The target was the pilus assembly protein PilZ from Klebsiella.

Target sequence: MVQRRRDPRFRLRHEHEFFCHGRHKNGENYLFEIKDISDGGCALMTRSPNLKFLSHNAILKNAILALAEYGEITVDLVIKNVVMVTLDDNEKSDSYYQISCQFKFRHLDNKKRIEKVLLDLIMEAKRKKRV

Starting nanobody (both chains numbered sequentially, without an antibody scheme): QVQLVESGGGLVQAGGSLRLSCAASGSLSDLNYVGWYRQAPGKQRELVAVIFRDGLPLYADSVEGRSTISSDNAKNTVYLQLSSLKPEDTAVYYCNAIGPNPNNPGRNIRYWGQGTQVTVSS

Here is the predicted structure of the unmutated complex.
């Protein structure tokens, strides 16, 4: 499947405070920060991962994207890649795992909701840069 | 509209413990969740823990051994217990809540507290 990247990937900042949470089928809960979001997927961040959940192509069913004032969107997440990111330039202690996910939508409405959130985020960011 | 007021910060020696409070001006049961965040000098704010309306606590990856989040609905207050404190825990701690927007009930709105300083001396 070829995804067309016409819509920008929006890199989130701390003032957004968006996170992803849910309950794995084995009963364990999870909580990740969202680092960026696009219409087809997102990148999540954790500093101490439970890697049992995160194998390639594993699916987190009914994951909840908590997007603050934009509400909550339930999607299935397909895990595509987990990499350790190390911040070299300053100190050796600052590393995290970045989790690349694709969205799997059961309903077209949820895809449209994500597209609308992305447009609102982009428009808000443009207003702040003009100031 | 909900107001959030943090308290319980202060100066503490390394290895000590501290309990932060986030008092809400409205009922906690009206909020979807309450989160605790912290911001150290020169760093970006980071998520520490979240507690949901039903009392479910969730923790950012590395804090599960040293932090406990809880709520007391009768007092409309959320607590963050910090233990085994280190100088690296020095930060302003903020509570933050998400709940229904009274002007648009199908939408949420975010509330922030003003923060409380925690300073851990070696």
């Amino acid at each position: 499947m070829v995804q067309r990247r016409r819509d920008p990937r929006f890199r989130l900042r701390h003032e957004h405070e968006f996170f992803c949470h849910g309950r794995h089928k084995n009963g364990e809960n999870y909580l990740f920060e969202i680092k960026d979001i696009s219409d087809g997927g997102c990148a999540l961040m954790t500093r101490s991962p439970n890697l049992k959940f995160l194998s390639h192509n594993a699916i987190l069913k009914n994951a909840i994207l908590a997007l603050a004032e934009y509400g909550e969107i339930t999607v299935d997440l397909v895990i595509k890649n987990v990499v350790m990111v190390t911040l070299d330039d300053n100190e050796k202690s600052d590393s995290y795992y970045q989790i690349s996910c694709q969205f799997k939508f059961r309903h077209l409405d949820n895809k449209k909701r994500i597209e609308k959130v992305l447009l609102d985020l982009i428009m808000e960011a443009k207003r702040k840069k003009r100031v | 509209q909900v107001q959030l007021v943090e308290s319980g910060g202060g100066l503490v020696q390394a290895g000590g413990s501290l309990r932060l409070s986030c008092a809400a001006s409205g009922s906690l049961s009206d909020l979807n969740y309450v989160g605790w965040y912290r911001q150290a000098p020169g760093k970006q704010r980071e998520l520490v823990a979240v507690i949901f309306r039903d009392g479910l606590p969730l923790y950012a990856d590395s804090v599960e051994g040293r932090s406990t989040i809880s709520s007391d609905n009768a007092k409309n207050t959320v607590y963050l217990q910090l233990s085994s404190l280190k100088p690296e825990d020095t930060a302003v701690y903020y509570c933050n809540a998400i709940g229904p927007n009274p002007n648009n009930p199908g939408r949420n709105i975010r509330y922030w507290g003003q923060g409380t300083q925690v300073t851990v001396s070696s």

Nothing was measured in the laboratory, and all structures and effects on binding were model predictions.

The first variant carried arginine in place of Asn32 in CDR1 and valine in place of Ile109 in CDR3, neither of which had steadily touched the target. It was superior by the score and became the parent. The pose shifted, and Arg32 formed a salt bridge with target Glu72, while Val109 made no lasting contact. Charge pairing may have helped, but the two replacements were not tested separately.

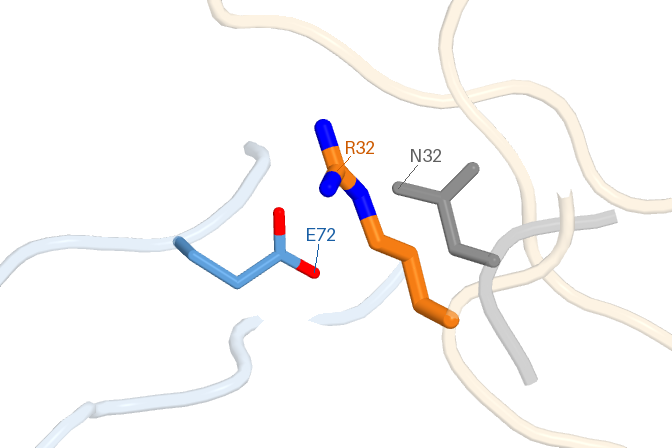
Arginine in place of Asn32 near target Glu72, with the old side chain gray, the new one orange and target residues blue. In every panel, a dashed line is a polar contact in that particular model; the text follows the consensus of the predictions, so the two can differ.

Tryptophan was put in place of Phe52, a CDR2 residue that lay against target Phe19, His21, Leu31 and Ala66. This variant was inferior by the score. Trp52 kept the other contacts but lost Leu31, suggesting that the larger double ring fitted this largely hydrophobic patch less well.

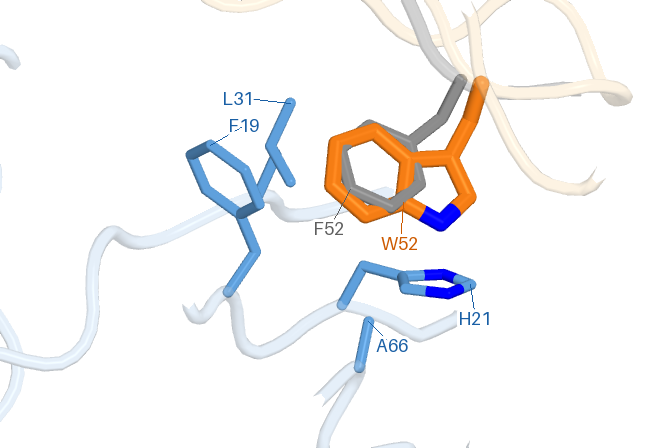
Tryptophan in place of Phe52, with target Phe19, His21, Leu31 and Ala66.

Arginine in place of Tyr59 altered a CDR2 position with no steady target contact. By the score, the variant was level with the parent, which was retained. Arg59 only grazed target Leu31, and probably lay too far out for its charge to matter.

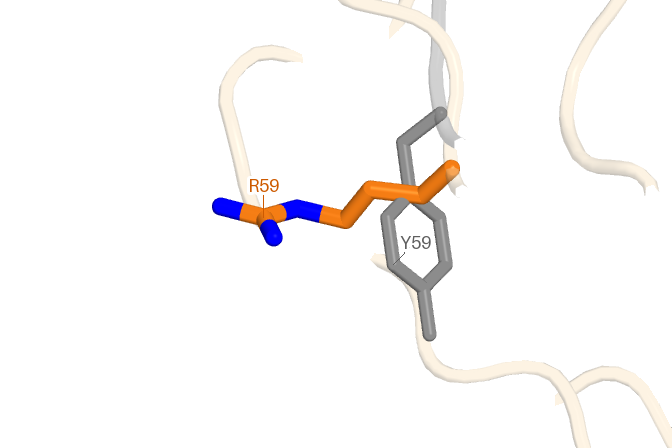
Arginine in place of Tyr59, with the old binder laid onto the new pose and no target residue near enough to draw.

The next variant had threonine in place of Asn108. This CDR3 asparagine had rested on target Glu69 and made hydrogen bonds to Glu72 and to the backbone of Ala68 and Glu69. The score marked the variant as inferior. Thr108 merely brushed Ala68 and Glu69, and the pose shifted. The shorter, branched side chain apparently could not sustain the bonding pattern of the amide.

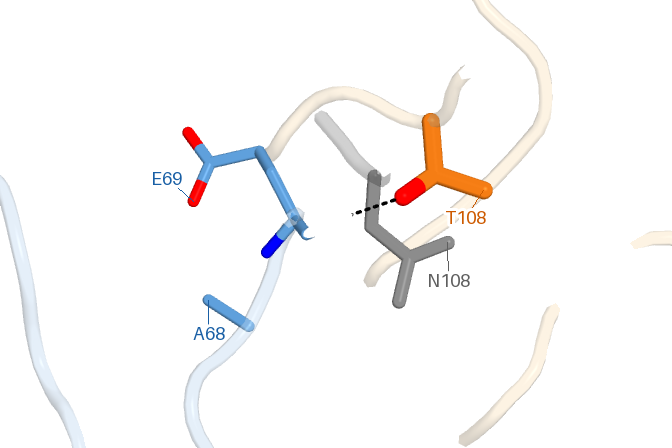
Threonine in place of Asn108, with target Ala68 and Glu69 and the old binder laid onto the new pose.

Lysine was tried in place of Tyr59, which had no stable partner on the target. The result was comparable to the parent by the score and was not kept. Like arginine, lysine made only glancing contact with target Leu31, again suggesting a peripheral position.

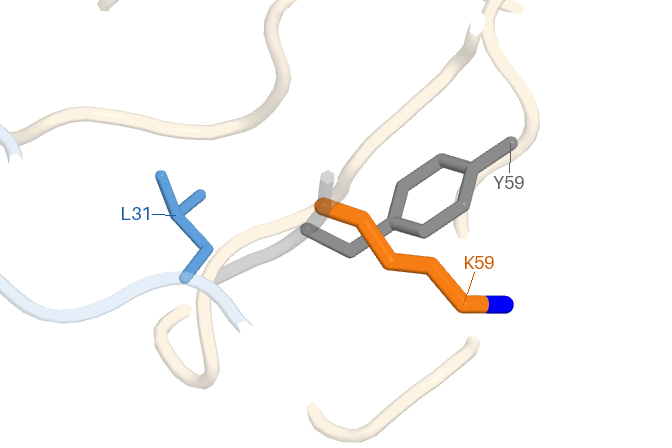
Lysine in place of Tyr59 beside target Leu31, with the old binder laid onto the new pose.

Isoleucine in place of Leu58 was combined with phenylalanine in place of Asn108. Leu58, in CDR2, had contacted target Phe19, Leu31 and Glu33, and Asn108 had bonded to target Ala68, Glu69 and Glu72. The pair was far inferior by the score, and the model could not place the nanobody reliably. Altered branching at position 58, loss of the amide at 108, or both could have been responsible.

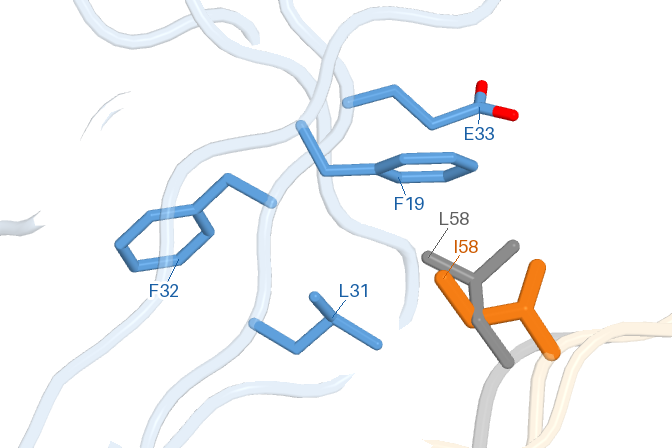
Isoleucine in place of Leu58, with target Phe19, Leu31, Phe32 and Glu33.

Histidine was placed in CDR3 in place of Gly106, whose backbone had hydrogen-bonded to target Arg113. The score was essentially unchanged, and the parent stood. His106 preserved that bond and also leaned against Arg113. A backbone interaction needs no particular side chain, which may explain the tolerance.

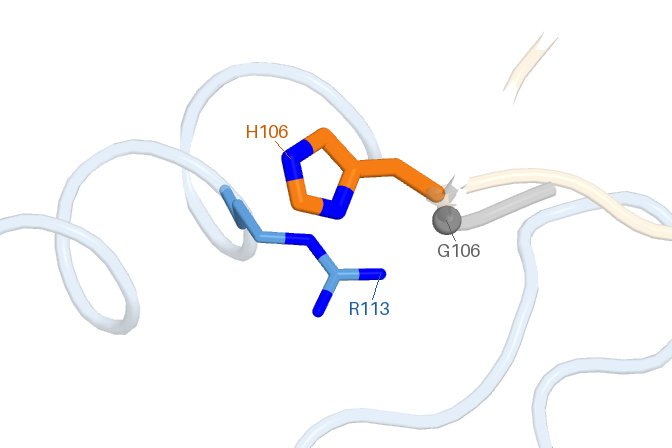
Histidine in place of Gly106, with target Arg113.

Serine in place of Arg110 removed a CDR3 side chain that had formed salt bridges with target Glu17 and Glu69. This variant proved superior by the score and became the parent. Ser110 still touched Glu69, and the pose shifted, bringing binder Tyr33 against target Ala66 and binder Leu58 against target His21 and Asn29. The lost charge pairs did not explain the gain, although a smaller residue may have let the nanobody settle more favorably.

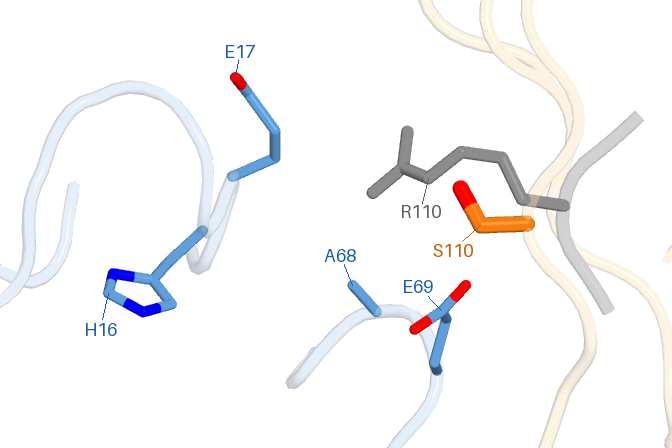
Serine in place of Arg110, with target His16, Glu17, Ala68 and Glu69.

Tyrosine was then put in place of Phe52, which in this parent rested on target Phe19 and His21. By the score the variant was superior, and it was carried forward as the parent. The pose moved again, with Tyr52 keeping both ring contacts and gaining hydrogen bonds to target His21 and Glu72. Tyrosine probably suited this boundary between nonpolar and polar surface because it added a hydroxyl without the bulk of tryptophan.

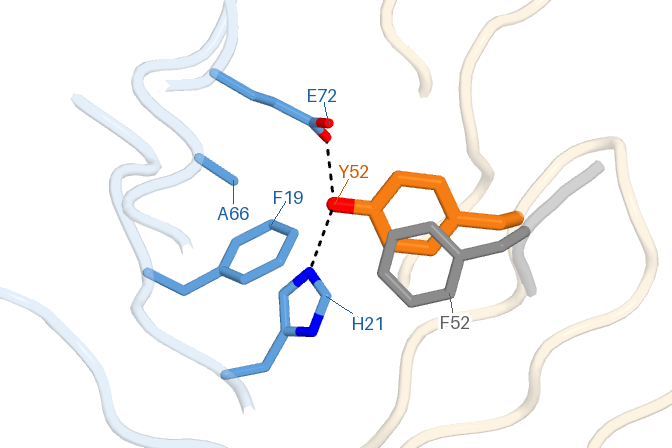
Tyrosine in place of Phe52, with target Phe19, His21, Ala66 and Glu72.

Another variant had isoleucine in place of Tyr59, which now lightly touched target Leu31. It was on a par with the parent by the score and was set aside. Ile59 made the same faint contact, so the position appeared indifferent to aromatic, basic or aliphatic character.

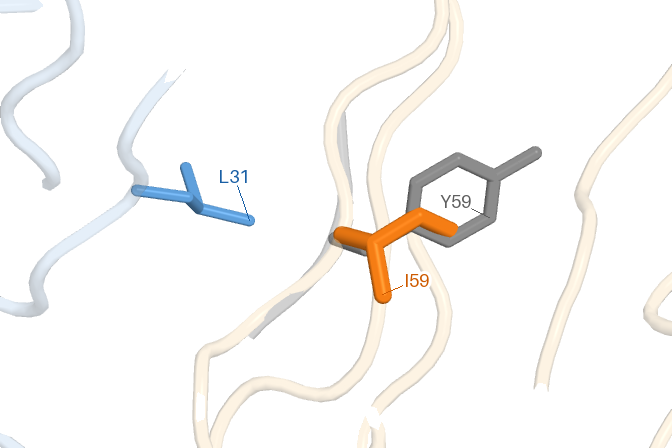
Isoleucine in place of Tyr59, with target Leu31.

Phenylalanine was introduced in place of Arg32, which by this stage only skimmed target Ala68, Gly71 and Glu72. The score showed no real difference, and the parent was kept. Phe32 found no steady partner. With the earlier salt bridge already gone, there was probably little to lose.

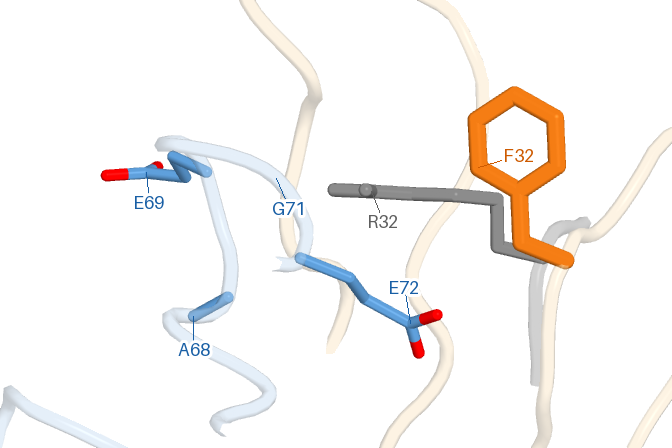
Phenylalanine in place of Arg32, with target Ala68, Glu69, Gly71 and Glu72.

Isoleucine in place of Leu58 was next paired with arginine in place of Ser110. Leu58 had lain against target His21, Asn29 and Leu31, and Ser110 had hydrogen-bonded to target Glu17. The combination was markedly inferior by the score. Ile58 lost Asn29, Arg110 bonded to the target backbone from Glu15 to Glu17, and binder Tyr52 no longer rested on target Glu72. Both variants containing Ile58 fared badly, but this one also reversed an earlier gain, so neither replacement could be singled out.

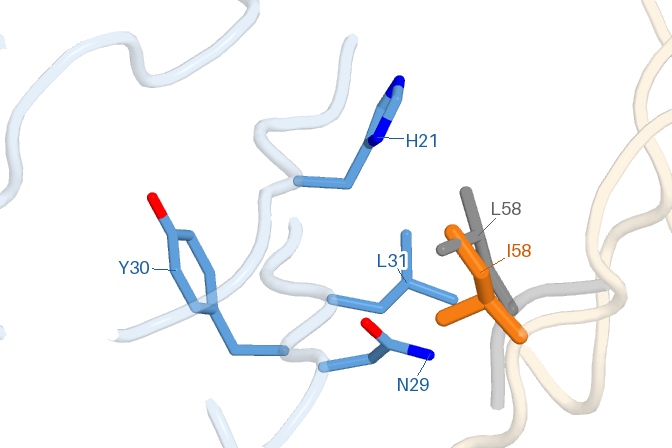
Isoleucine in place of Leu58, with target His21, Asn29, Tyr30 and Leu31.

Aspartate was tested in place of Asn108, which sat against target Glu69. This variant was inferior by the score, and by a wide margin. No dependable binding arrangement was predicted. Aspartate has nearly the shape of asparagine but is negatively charged and lacks its amide hydrogen-bond donor, so repulsion from target Glu69 and Glu72 was a plausible cause.

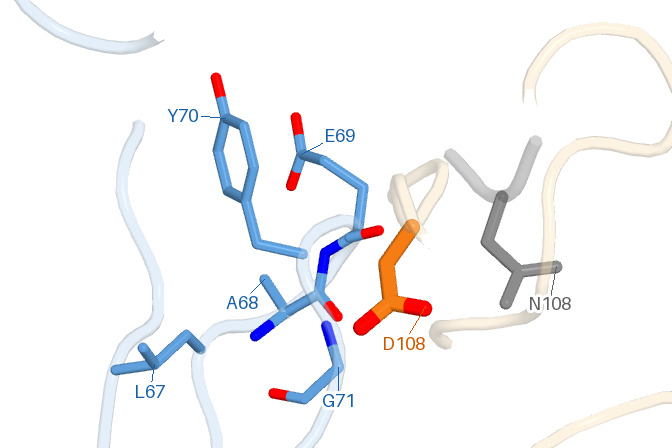
Aspartate in place of Asn108, laid onto the parent's pose, with target Leu67, Ala68, Glu69, Tyr70 and Gly71.

Lysine in place of Arg32 kept a positive charge at a position in loose contact with target Ala68, Gly71 and Glu72. The variant matched the parent by the score and was not adopted. Lys32 made no persistent contact. As with phenylalanine, this suggested that the side chain contributed little in the current pose.

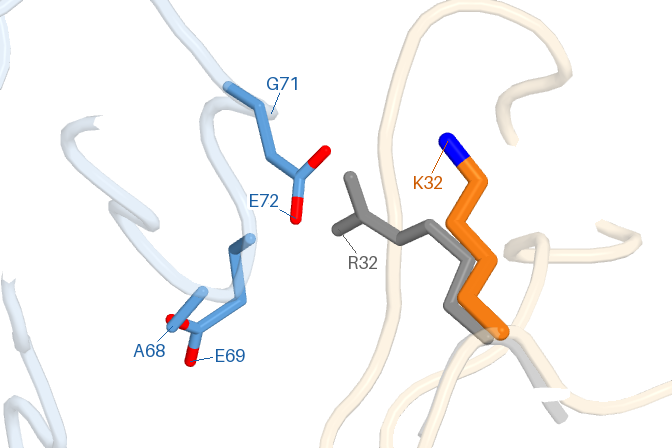
Lysine in place of Arg32, with target Ala68, Glu69, Gly71 and Glu72.

Serine was put in place of Val50, a CDR2 residue seated on target Phe19 and Leu31. By the score this variant was far inferior, and its position on the target was left uncertain. A small polar side chain would probably have left these hydrophobic residues poorly covered and buried a hydroxyl without a partner.

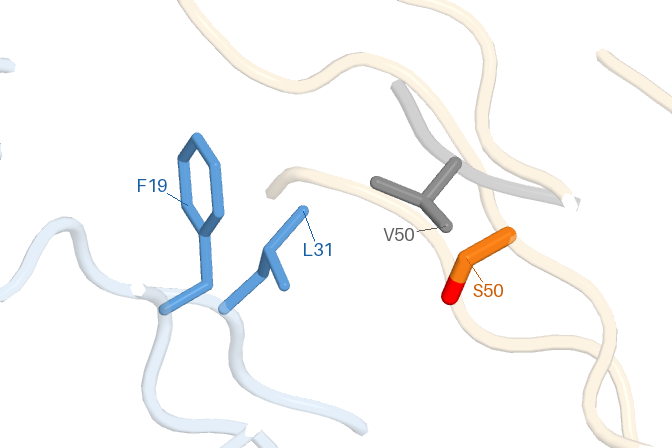
Serine in place of Val50, with target Phe19 and Leu31.

Proline in place of Ile98 changed a CDR3 residue that had contacted target Ala68. The score showed the variant to be greatly inferior, and the model gave no trustworthy complex. Proline restricts the backbone and cannot donate a backbone hydrogen bond, so it may have distorted the base of the loop as well as disturbing the nonpolar contact.

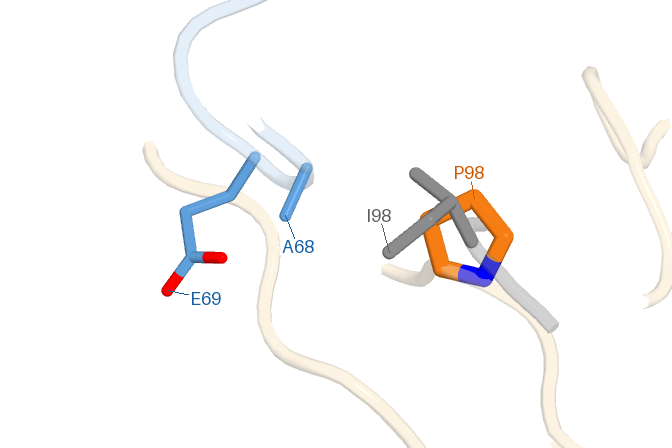
Proline in place of Ile98, laid onto the parent's pose, with target Ala68 and Glu69.

A further variant combined isoleucine in place of Tyr52 with tryptophan in place of Ile98. Tyr52 had engaged target Phe19, His21 and Glu72, and Ile98 had touched target Ala68. It was inferior by the score. Ile52 had no steady contact, whereas Trp98 still reached Ala68, and binder Tyr33 gained a hydrogen bond to target His21. Loss of the tyrosine ring and hydroxyl was a likely contributor, though a cost from the bulky tryptophan could not be excluded.

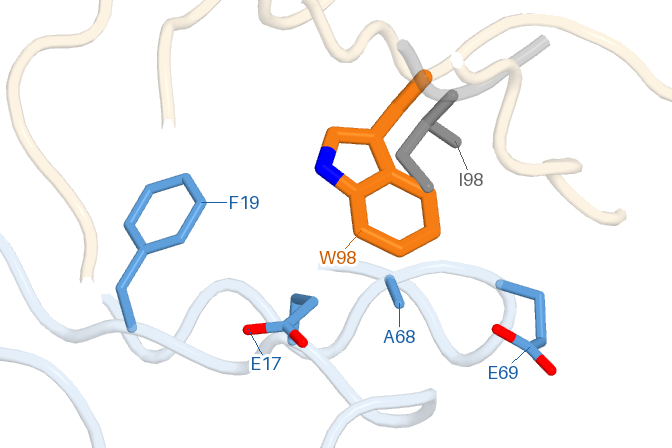
Tryptophan in place of Ile98, with target Glu17, Phe19, Ala68 and Glu69.

Alanine in place of Val50 was tested together with phenylalanine in place of Leu56, also in CDR2. Val50 had covered target Phe19 and Leu31, while Leu56 had only fringed target His21 and Asn29. The variant was much inferior by the score, and its docking could not be modelled with confidence. Shrinking Val50 may have left a gap, in keeping with the serine result, but the effect of Phe56 was not isolated.

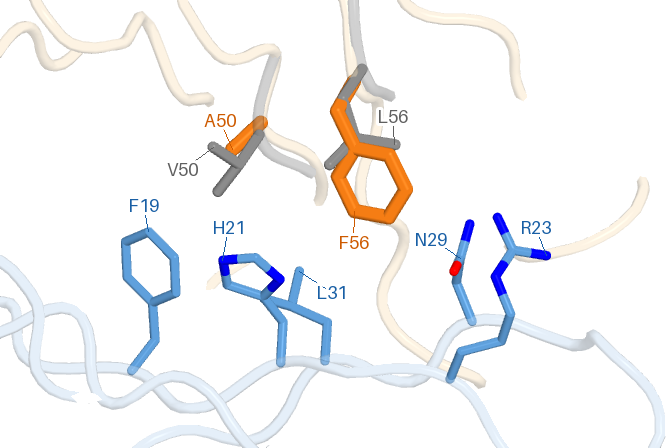
Alanine in place of Val50 and phenylalanine in place of Leu56, laid onto the parent's pose, with target Phe19, His21, Arg23, Asn29 and Leu31.

The best design overall carried Arg32, Tyr52, Val109 and Ser110. It was far superior to the starting nanobody by the score, and its interface was predicted with confidence.

Final sequence: QVQLVESGGGLVQAGGSLRLSCAASGSLSDLRYVGWYRQAPGKQRELVAVIYRDGLPLYADSVEGRSTISSDNAKNTVYLQLSSLKPEDTAVYYCNAIGPNPNNPGRNVSYWGQGTQVTVSS

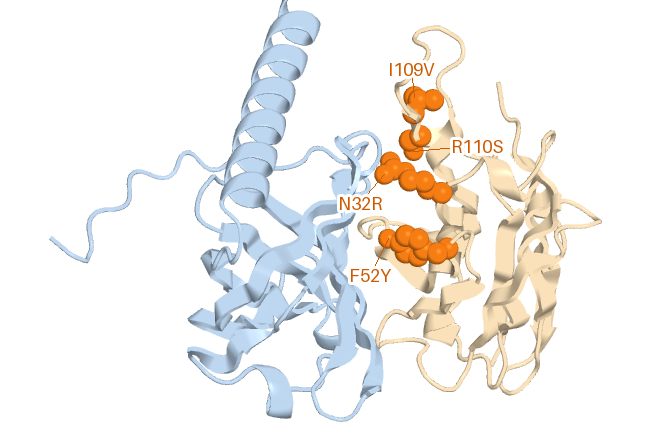
The final complex, with the target pale blue, the binder pale orange and the side chains that differ from the start as orange spheres.

Overall, the predictions favored close nonpolar coverage of the target's strand surface around Phe19 and Leu31, supplied by binder Tyr33, Leu47, Val50 and Leu58. At the polar edge of this patch, they favored tyrosine at binder position 52, bonding to target His21 and Glu72. In CDR3, they favored Ile98 against target Ala68, neutral Asn108 beside target Glu69, and a small serine at 110 near target Glu17. The framework added salt bridges from Arg45 to target Glu17 and from Glu46 to target Arg47, although these positions were never varied. Binder positions 32, 59 and 106 tolerated replacement in the parents tested.

The predictions disfavored a small polar residue at binder position 50, tryptophan at 52, proline at 98, and threonine or especially aspartate at 108. Isoleucine at 58 and alanine at 50 were suspect, but appeared only alongside other replacements. Side-chain fit and well-placed hydrogen bonds seemed to matter more for predicted binding than adding positive charge near the target's glutamates.